Side-chain replacements in a minibinder against a bacterial RNA 2',3'-cyclic phosphodiesterase

The binder covered an arginine-rich surface of the bacterial RNA 2',3'-cyclic phosphodiesterase, where strands and adjoining loops presented positive charges among hydrophobic side chains. Most contacts came from the 63-residue binder's first helix. All structures and binding outcomes described here were computed, not measured.

Target sequence: MAAIRSFICIDVPEEVKARIEAVQAKLKRVPADVSWTRPANVHLTVKFLGDVEEARVSILRAALDEIARGCAPFELVTGCGGIFPRADRPRVLWIGIRDERGALQALVTEVEDVLSRHGFAREPRPFTAHLTIGRVRSERSARELVRRFLAEEFPSYRFLVTQLILMRSDLRPEGALYTPLHIAPLQGHS

Starting binder sequence: RYISKNGALDLVFDYFPYDLFLYDYSVEDYYFDENDILYISVLKKSYKTGEKYKPLLIFDFNK

Here is the predicted structure of the unmutated complex.
Amino acid sequence: MAAIRSFICIDVPEEVKARIEAVQAKLKRVPADVSWTRPANVHLTVKFLGDVEEARVSILRAALDEIARGCAPFELVTGCGGIFPRADRPRVLWIGIRDERGALQALVTEVEDVLSRHGFAREPRPFTAHLTIGRVRSERSARELVRRFLAEEFPSYRFLVTQLILMRSDLRPEGALYTPLHIAPLQGHS
Amino acid sequence: RYISKNGALDLVFDYFPYDLFLYDYSVEDYYFDENDILYISVLKKSYKTGEKYKPLLIFDFNK
Repeated sequence: MAAIRSFICIDVPEEVKARIEAVQAKLKRVPADVSWTRPANVHLTVKFLGDVEEARVSILRAALDEIARGCAPFELVTGCGGIFPRADRPRVLWIGIRDERGALQALVTEVEDVLSRHGFAREPRPFTAHLTIGRVRSERSARELVRRFLAEEFPSYRFLVTQLILMRSDLRPEGALYTPLHIAPLQGHS
Repeated sequence: RYISKNGALDLVFDYFPYDLFLYDYSVEDYYFDENDILYISVLKKSYKTGEKYKPLLIFDFNK
């Protein structure tokens, strides 16, 4: 039976994507070997599911609707740039997300609770909200890029989260193709 | 069919999107067989322990 590579995510507004594109454009002037995330593909991952049996996708759609009924729309704020694992070992460039009222963490916890009841393994790692903007292919050539990225000022941007998305990922030679499998509007009351 | 080493590495990055802060990934070798199935020999090294793994990724772009 076919497996569908999938994850649960939050989309970000076009203004956030445009701000990320502008930062990427500045950083692209520096000679370095980076796989830059297409602005249209930028998202906030809530839970990676990996390969999901096609027959189980209906369970995920129903679970997202259950979660969304109990979750009110909430605000997030973009933060500063960061690097995984560390600045002296740069592999992932990201923009941070501030969860000022804890609503994102509460949503992540509810996702884990609901999905675990349906046999989806819990994520054992602490959740770190971030927007991946680039992945460094060679650390050797990245020193100046990292220096400029960490010195870059990222004015904060406040935005409203209104929906939770089940996303399909198809890996192609030209890059990842993302297709929504389900969109669950947040319908709860604060 | 052709893919560059950077293209192969990008597929590895996309395949392991939430392990990149735990493991350093590199491509040791890659090729297409006569059926256009891509094989990527990966070196996966833990940042914490230095332990090495060599997973084989297989992509069938005809499906």

Every replacement was made in the binder. Each mutant was built on, and compared with, the best design so far, termed the baseline.

(1) Phe13→Ile, Tyr18→Ser and Phe21→Tyr were evaluated together, and the prediction was strongly unfavorable. Phe13 had lain against target Arg135, Val136 and Arg137, whereas Ile13 reached only Arg135. Ser18 hydrogen-bonded to target Arg125 but gave up the tyrosine's contacts with Thr45 and Phe48, and Tyr21 exchanged target Phe84 for Pro85. Lost aromatic surface was a plausible cause, although no replacement was isolated.

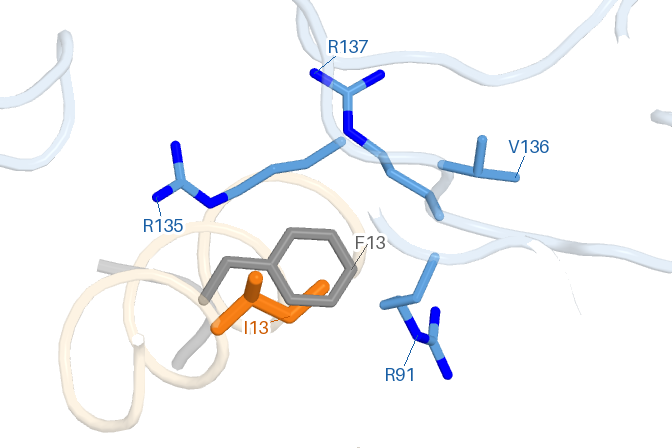
Phe13→Ile beside target Arg91, Arg135, Val136 and Arg137, with the old side chain gray, the new one orange and target residues blue. Throughout, dashed lines are the polar contacts of just the one model drawn; only those that persist from model to model count as bonds in the text.

(2) Taken together, Asp10→Arg, Leu11→Trp and Tyr18→His appeared in the model to disfavor binding strongly. The mutant could not be placed reliably on the target. Asp10 had formed a salt bridge with target Arg137, so arginine there may have turned attraction into repulsion. The other replacements, facing target Leu171 and Phe48, could also have contributed.

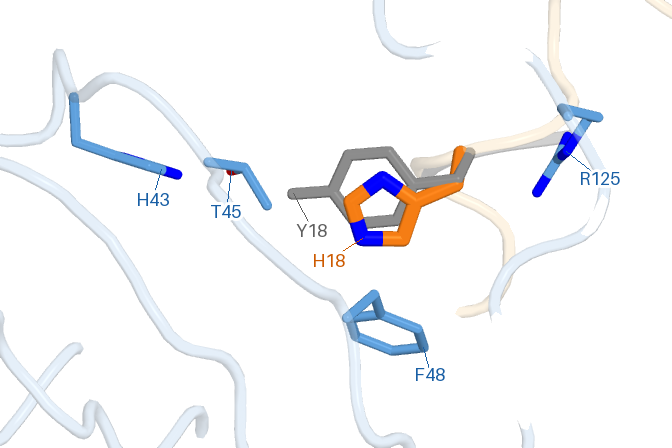
Tyr18→His, overlaid on the earlier pose, with target His43, Thr45, Phe48 and Arg125.

(3) Once Leu11→Phe, Tyr15→Met and Leu20→Ser were introduced, predicted binding became weaker. Phe11 kept target Leu171 and added Arg172, but Met15 no longer rested against target Arg5. The small, polar Ser20 only grazed target Val92 and Arg135, which leucine had covered. Either loss might have outweighed the added contact.

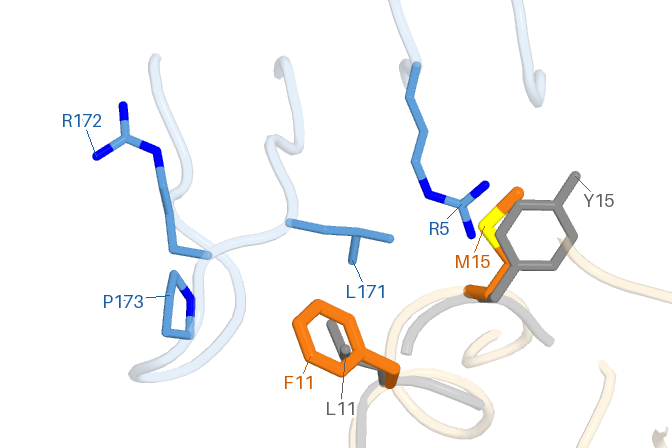
Tyr15→Met and Leu11→Phe near target Arg5, Leu171, Arg172 and Pro173.

(4) Phe21→Pro was flagged as a possible no-op for predicted affinity. Proline retained the contact with target Phe84 and lost that with Arg125, suggesting that a compact nonpolar ring sufficed at this helix position. The replacement was not adopted.

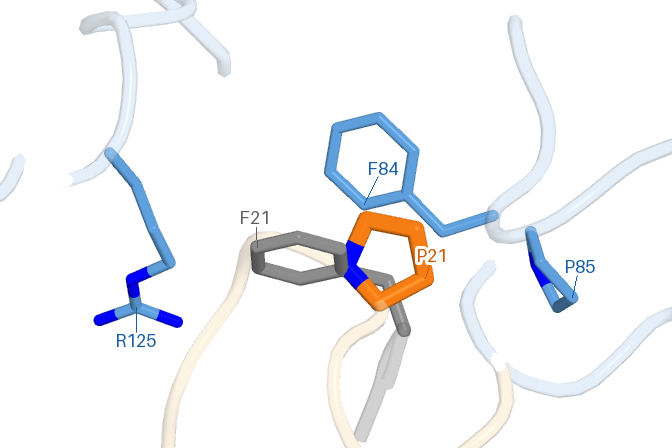
Phe21→Pro with target Phe84, Pro85 and Arg125.

(5) With Asp10→Ile, the binder was expected to bind the target far less strongly. No dependable complex emerged. Isoleucine could supply neither the aspartate's hydrogen bond to target Ser35 nor its salt bridge to Arg137, which pointed to this helix carboxylate as an anchor.

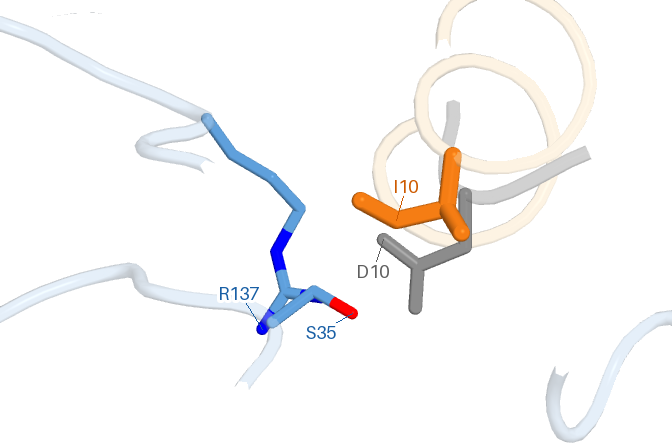
Asp10→Ile with target Ser35 and Arg137.

(6) Following Tyr25→Val, the target was predicted to be bound about as well as by the baseline. This residue, in the binder's first strand, hydrogen-bonded to target Arg91 through its backbone. Valine preserved that bond, which probably explained the tolerance. The baseline was kept.

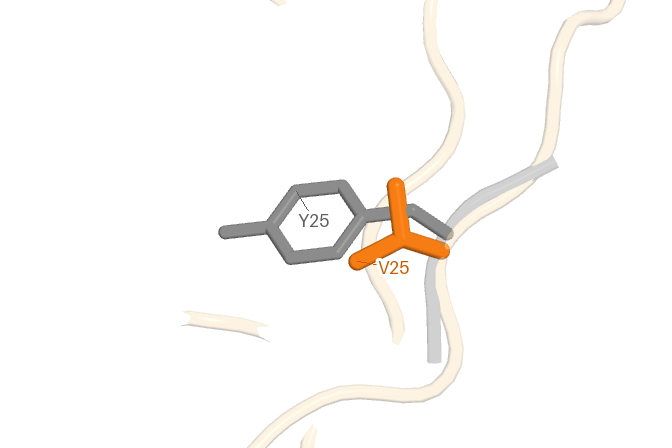
Tyr25→Val, with no target residue close enough to be drawn.

(7) Tyr15→Trp was evaluated for its effect on binding, and the computed call was neutral. Like tyrosine, tryptophan lay against target Arg5 and Leu171 and made a backbone hydrogen bond to Arg5. A larger aromatic ring seemed to serve equally well, and Tyr15 was retained.

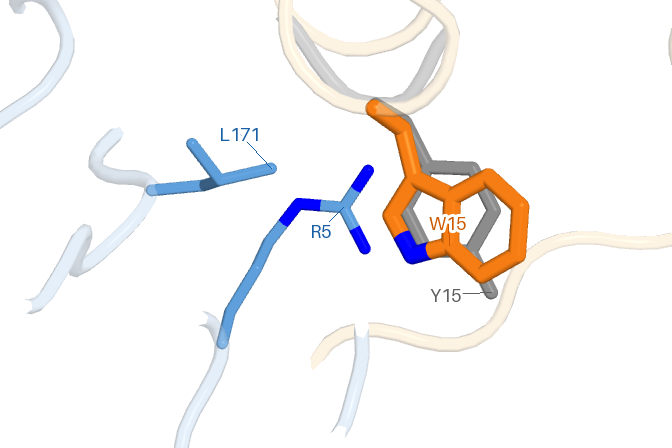
Tyr15→Trp with target Arg5 and Leu171.

(8) Taken on its own, Tyr15→Leu appeared to disfavor modelled binding. Leucine kept the backbone bond and the contact with target Leu171 but no longer packed against Arg5, while binder Phe59 lost Leu171. Both aromatic residues at position 15 had packed against that arginine and neither leucine nor methionine did, suggesting that a flat ring suited it.

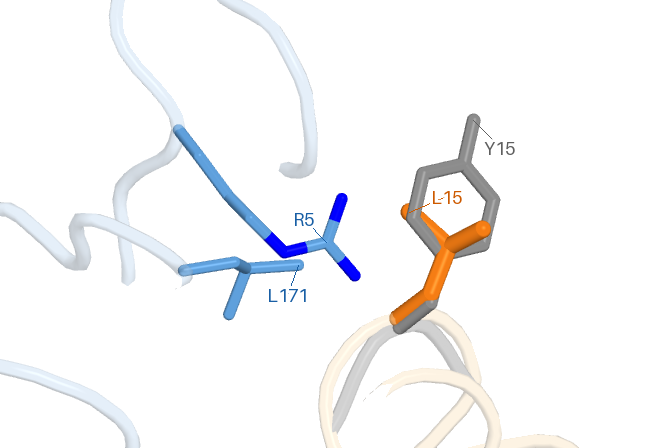
Tyr15→Leu with target Arg5 and Leu171.

(9) Once Phe16→His was introduced, the binder became a much weaker one in the prediction. Its placement on the target was uncertain. Phe16 had merely brushed target Arg5, so direct contacts did not explain the result. The phenyl ring may instead have supported the binder's own fold.

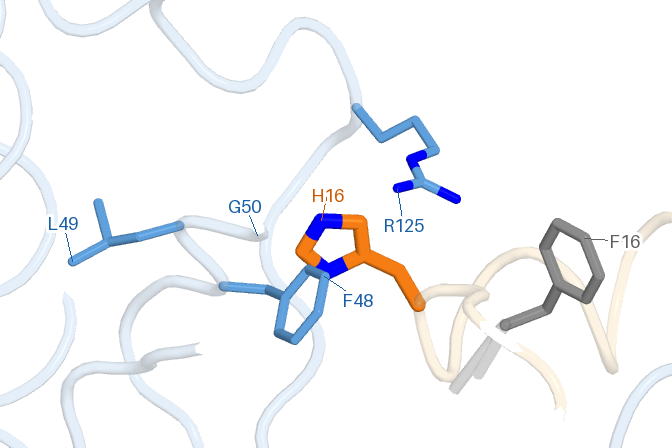
Phe16→His, overlaid on the earlier pose, with target Phe48, Leu49, Gly50 and Arg125.

(10) Asp24→Ser was flagged for a possible loss of predicted affinity. Asp24, in the first strand, had formed a salt bridge with target Arg91 while lying near the like-charged Glu139. Serine made no lasting contact. The bridge was apparently worth more than relief from repulsion, even with a new hydrogen bond from binder Tyr47 to Arg91.

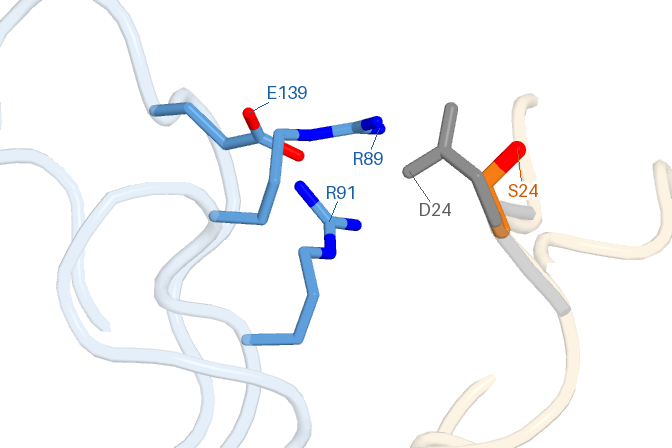
Asp24→Ser with target Arg89, Arg91 and Glu139.

(11) With Tyr18→Arg, the binder was expected to bind less strongly. Arginine still touched target Phe48 and gained a salt bridge to Glu123, but the contacts with Thr45 and the backbone hydrogen bond to Arg125 disappeared. A neutral aromatic residue probably fitted better than another positive charge near target Arg125.

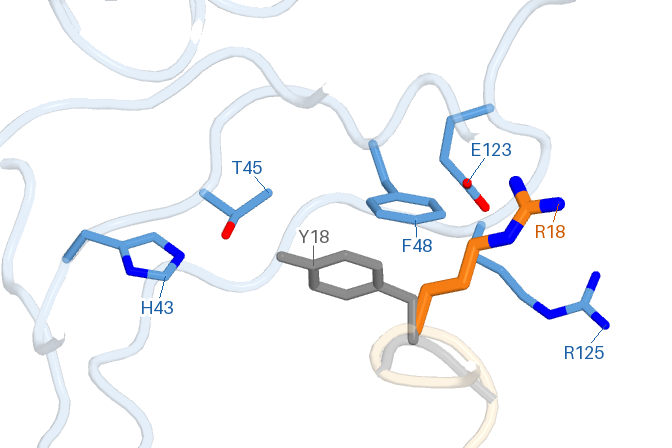
Tyr18→Arg with target Thr45, Phe48, Glu123 and Arg125.

(12) Following Leu11→Ala, Tyr47→Arg and Phe61→Leu, the target was predicted to be bound far worse than by the baseline. The model found no convincing binding mode. Leu11 had met target Leu171, while the loop residues Tyr47 and Phe61 had met target Pro85 and Arg89, and Arg172 and Pro173, respectively. Reduced packing or added positive charge could have been responsible.

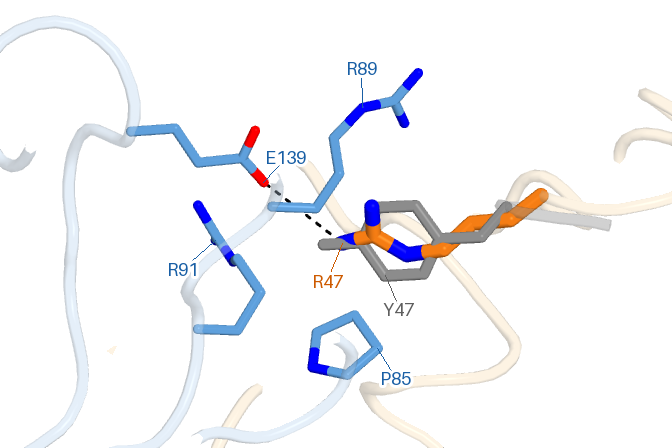
Tyr47→Arg with target Pro85, Arg89, Arg91 and Glu139.

(13) Leu20→Ile was evaluated for its effect on binding, and the computed call was favorable. Isoleucine kept the helix in contact with target Val92 and Arg135 and also reached His130, while binder Phe16 gained a backbone hydrogen bond to Arg135. The different branching may have seated the helix more closely. This mutant became the baseline.

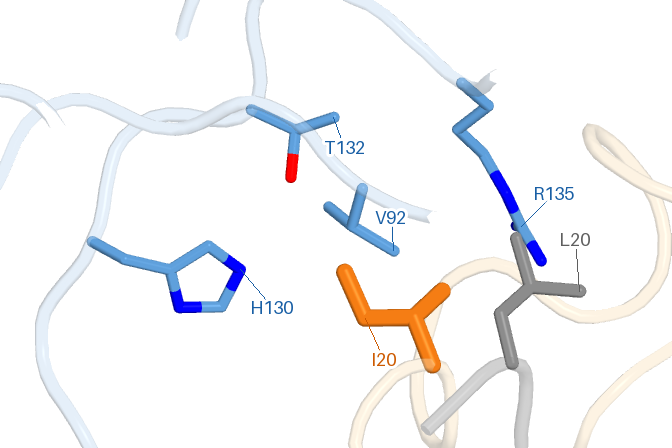
Leu20→Ile with target Val92, His130, Thr132 and Arg135.

(14) Taken together, Gly7→Ala, Pro17→Glu and Ile20→Leu appeared to favor modelled binding. Ala7 lay just within reach of target Pro173, which binder Ile3 and Leu11 now also contacted. Glu17 gave up proline's contact with target Phe48 and lightly touched Thr132, Arg135 and Tyr178, while the restored Leu20 lost His130. Better helix formers and an acid near Arg135 may have helped, but their effects were not separable. All three were carried forward.

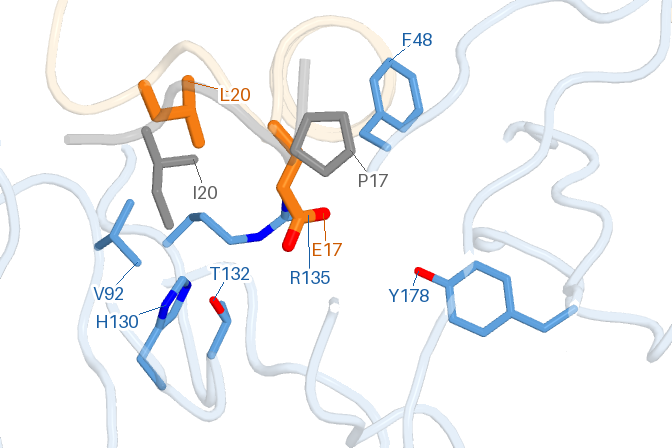
Ile20→Leu and Pro17→Glu with target Phe48, Val92, His130, Thr132, Arg135 and Tyr178.

(15) Once Glu17→Ile, Phe21→Leu and Phe61→Leu were introduced, predicted binding became much weaker. Ile17 removed the negative charge near target Arg135, and Leu61 kept target Pro173 but lost Arg172. Leu21 exchanged target Arg125 for Val92, which binder Leu20 ceased to touch. The loss could not be assigned to any one change.

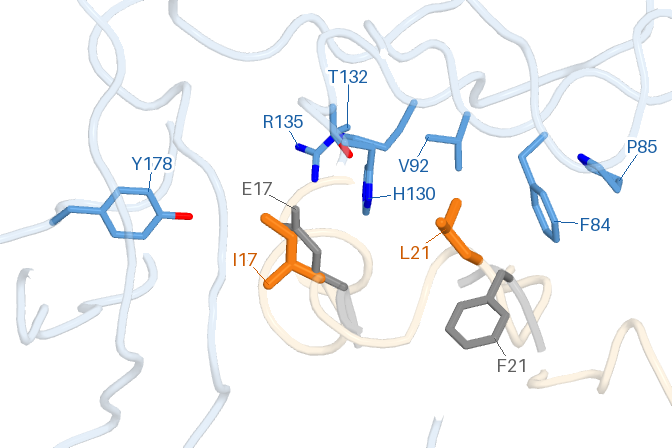
Phe21→Leu and Glu17→Ile with target Phe84, Val92, Arg135 and Tyr178.

(16) Phe21→Pro, made on the current baseline, was flagged for a possible gain in predicted affinity. As in mutant 4, proline kept target Phe84 and released Arg125, so contacts did not explain the different outcome. With Pro17 gone, the helix may have accommodated a proline here more readily. This mutant became the baseline.

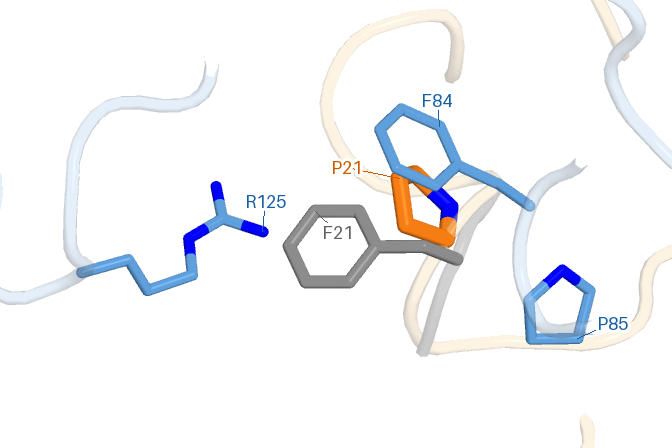
Phe21→Pro with target Phe84, Pro85 and Arg125.

(17) With Phe13→Met, the binder was expected to bind less strongly. Phenylalanine had spanned target Arg91, Arg135, Val136 and Arg137, whereas methionine reached only Arg135 and Arg137. Binder Asp10 also lost its hydrogen bond to target Ser35. A broad, rigid ring seemed to fill this site better than a flexible chain.

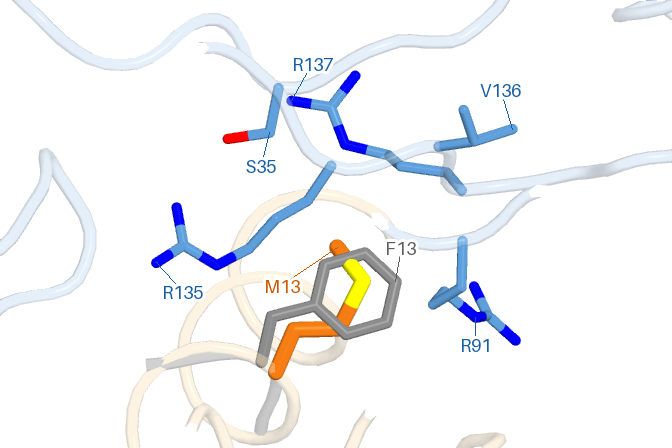
Phe13→Met with target Ser35, Arg91, Arg135, Val136 and Arg137.

(18) Following Phe13→Ile, Phe16→Arg and Leu22→Glu, the target was predicted to be bound far worse than by the baseline. No trustworthy complex was obtained. Two phenylalanines that had each proved sensitive to single replacement were removed, as was the leucine resting on target Arg125. Their individual contributions remained unresolved.

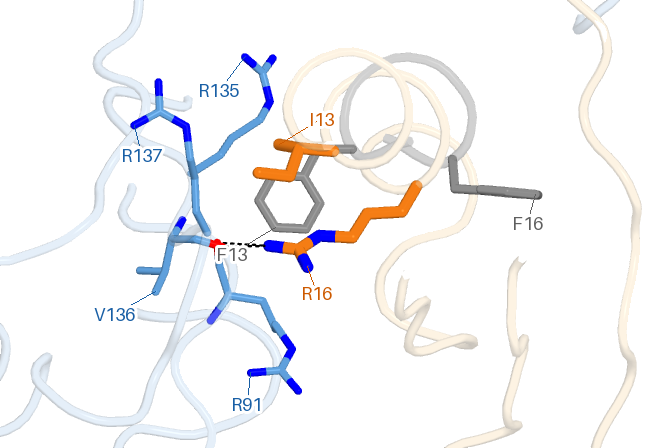
Phe13→Ile and Phe16→Arg with target Arg91, Arg135, Val136 and Arg137.

Mutant 16 was the best design overall. It differed from the start by Gly7→Ala, Pro17→Glu and Phe21→Pro, and was predicted to bind far better, with a confidently modelled interface.

Final binder sequence: RYISKNAALDLVFDYFEYDLPLYDYSVEDYYFDENDILYISVLKKSYKTGEKYKPLLIFDFNK

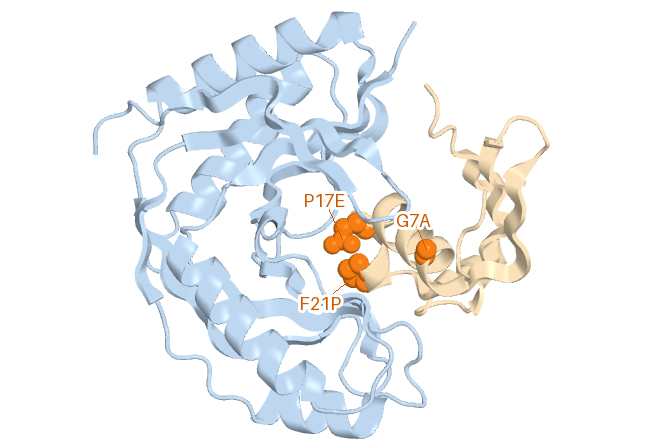
The final complex, with the target pale blue, the binder pale orange and side chains differing from the start as orange spheres.

Overall, the predictions favored a binder that met the target's arginines with carboxylates and aromatic rings. In the final model, binder Asp10 paired with target Arg137, Asp14 and Glu17 with Arg135, Asp19 with Arg125, and Asp24 with Arg89 and Arg91. Single replacements supported the acids at positions 10 and 24. They also supported Phe13 against target residues 135–137, tyrosine or tryptophan at position 15 near target Arg5 and Leu171, Tyr18 beside target Phe48, and Phe16, despite its scant direct contact.

Branched hydrophobic residues suited binder position 20 against target Val92. Proline at position 21, against target Phe84, was favored only after Ala7 and Glu17 were in place, and position 25 tolerated valine. The predictions argued against removing the anchoring acids, exchanging the helix aromatics at positions 13 and 15 for aliphatic chains, or adding arginine to this already positive interface.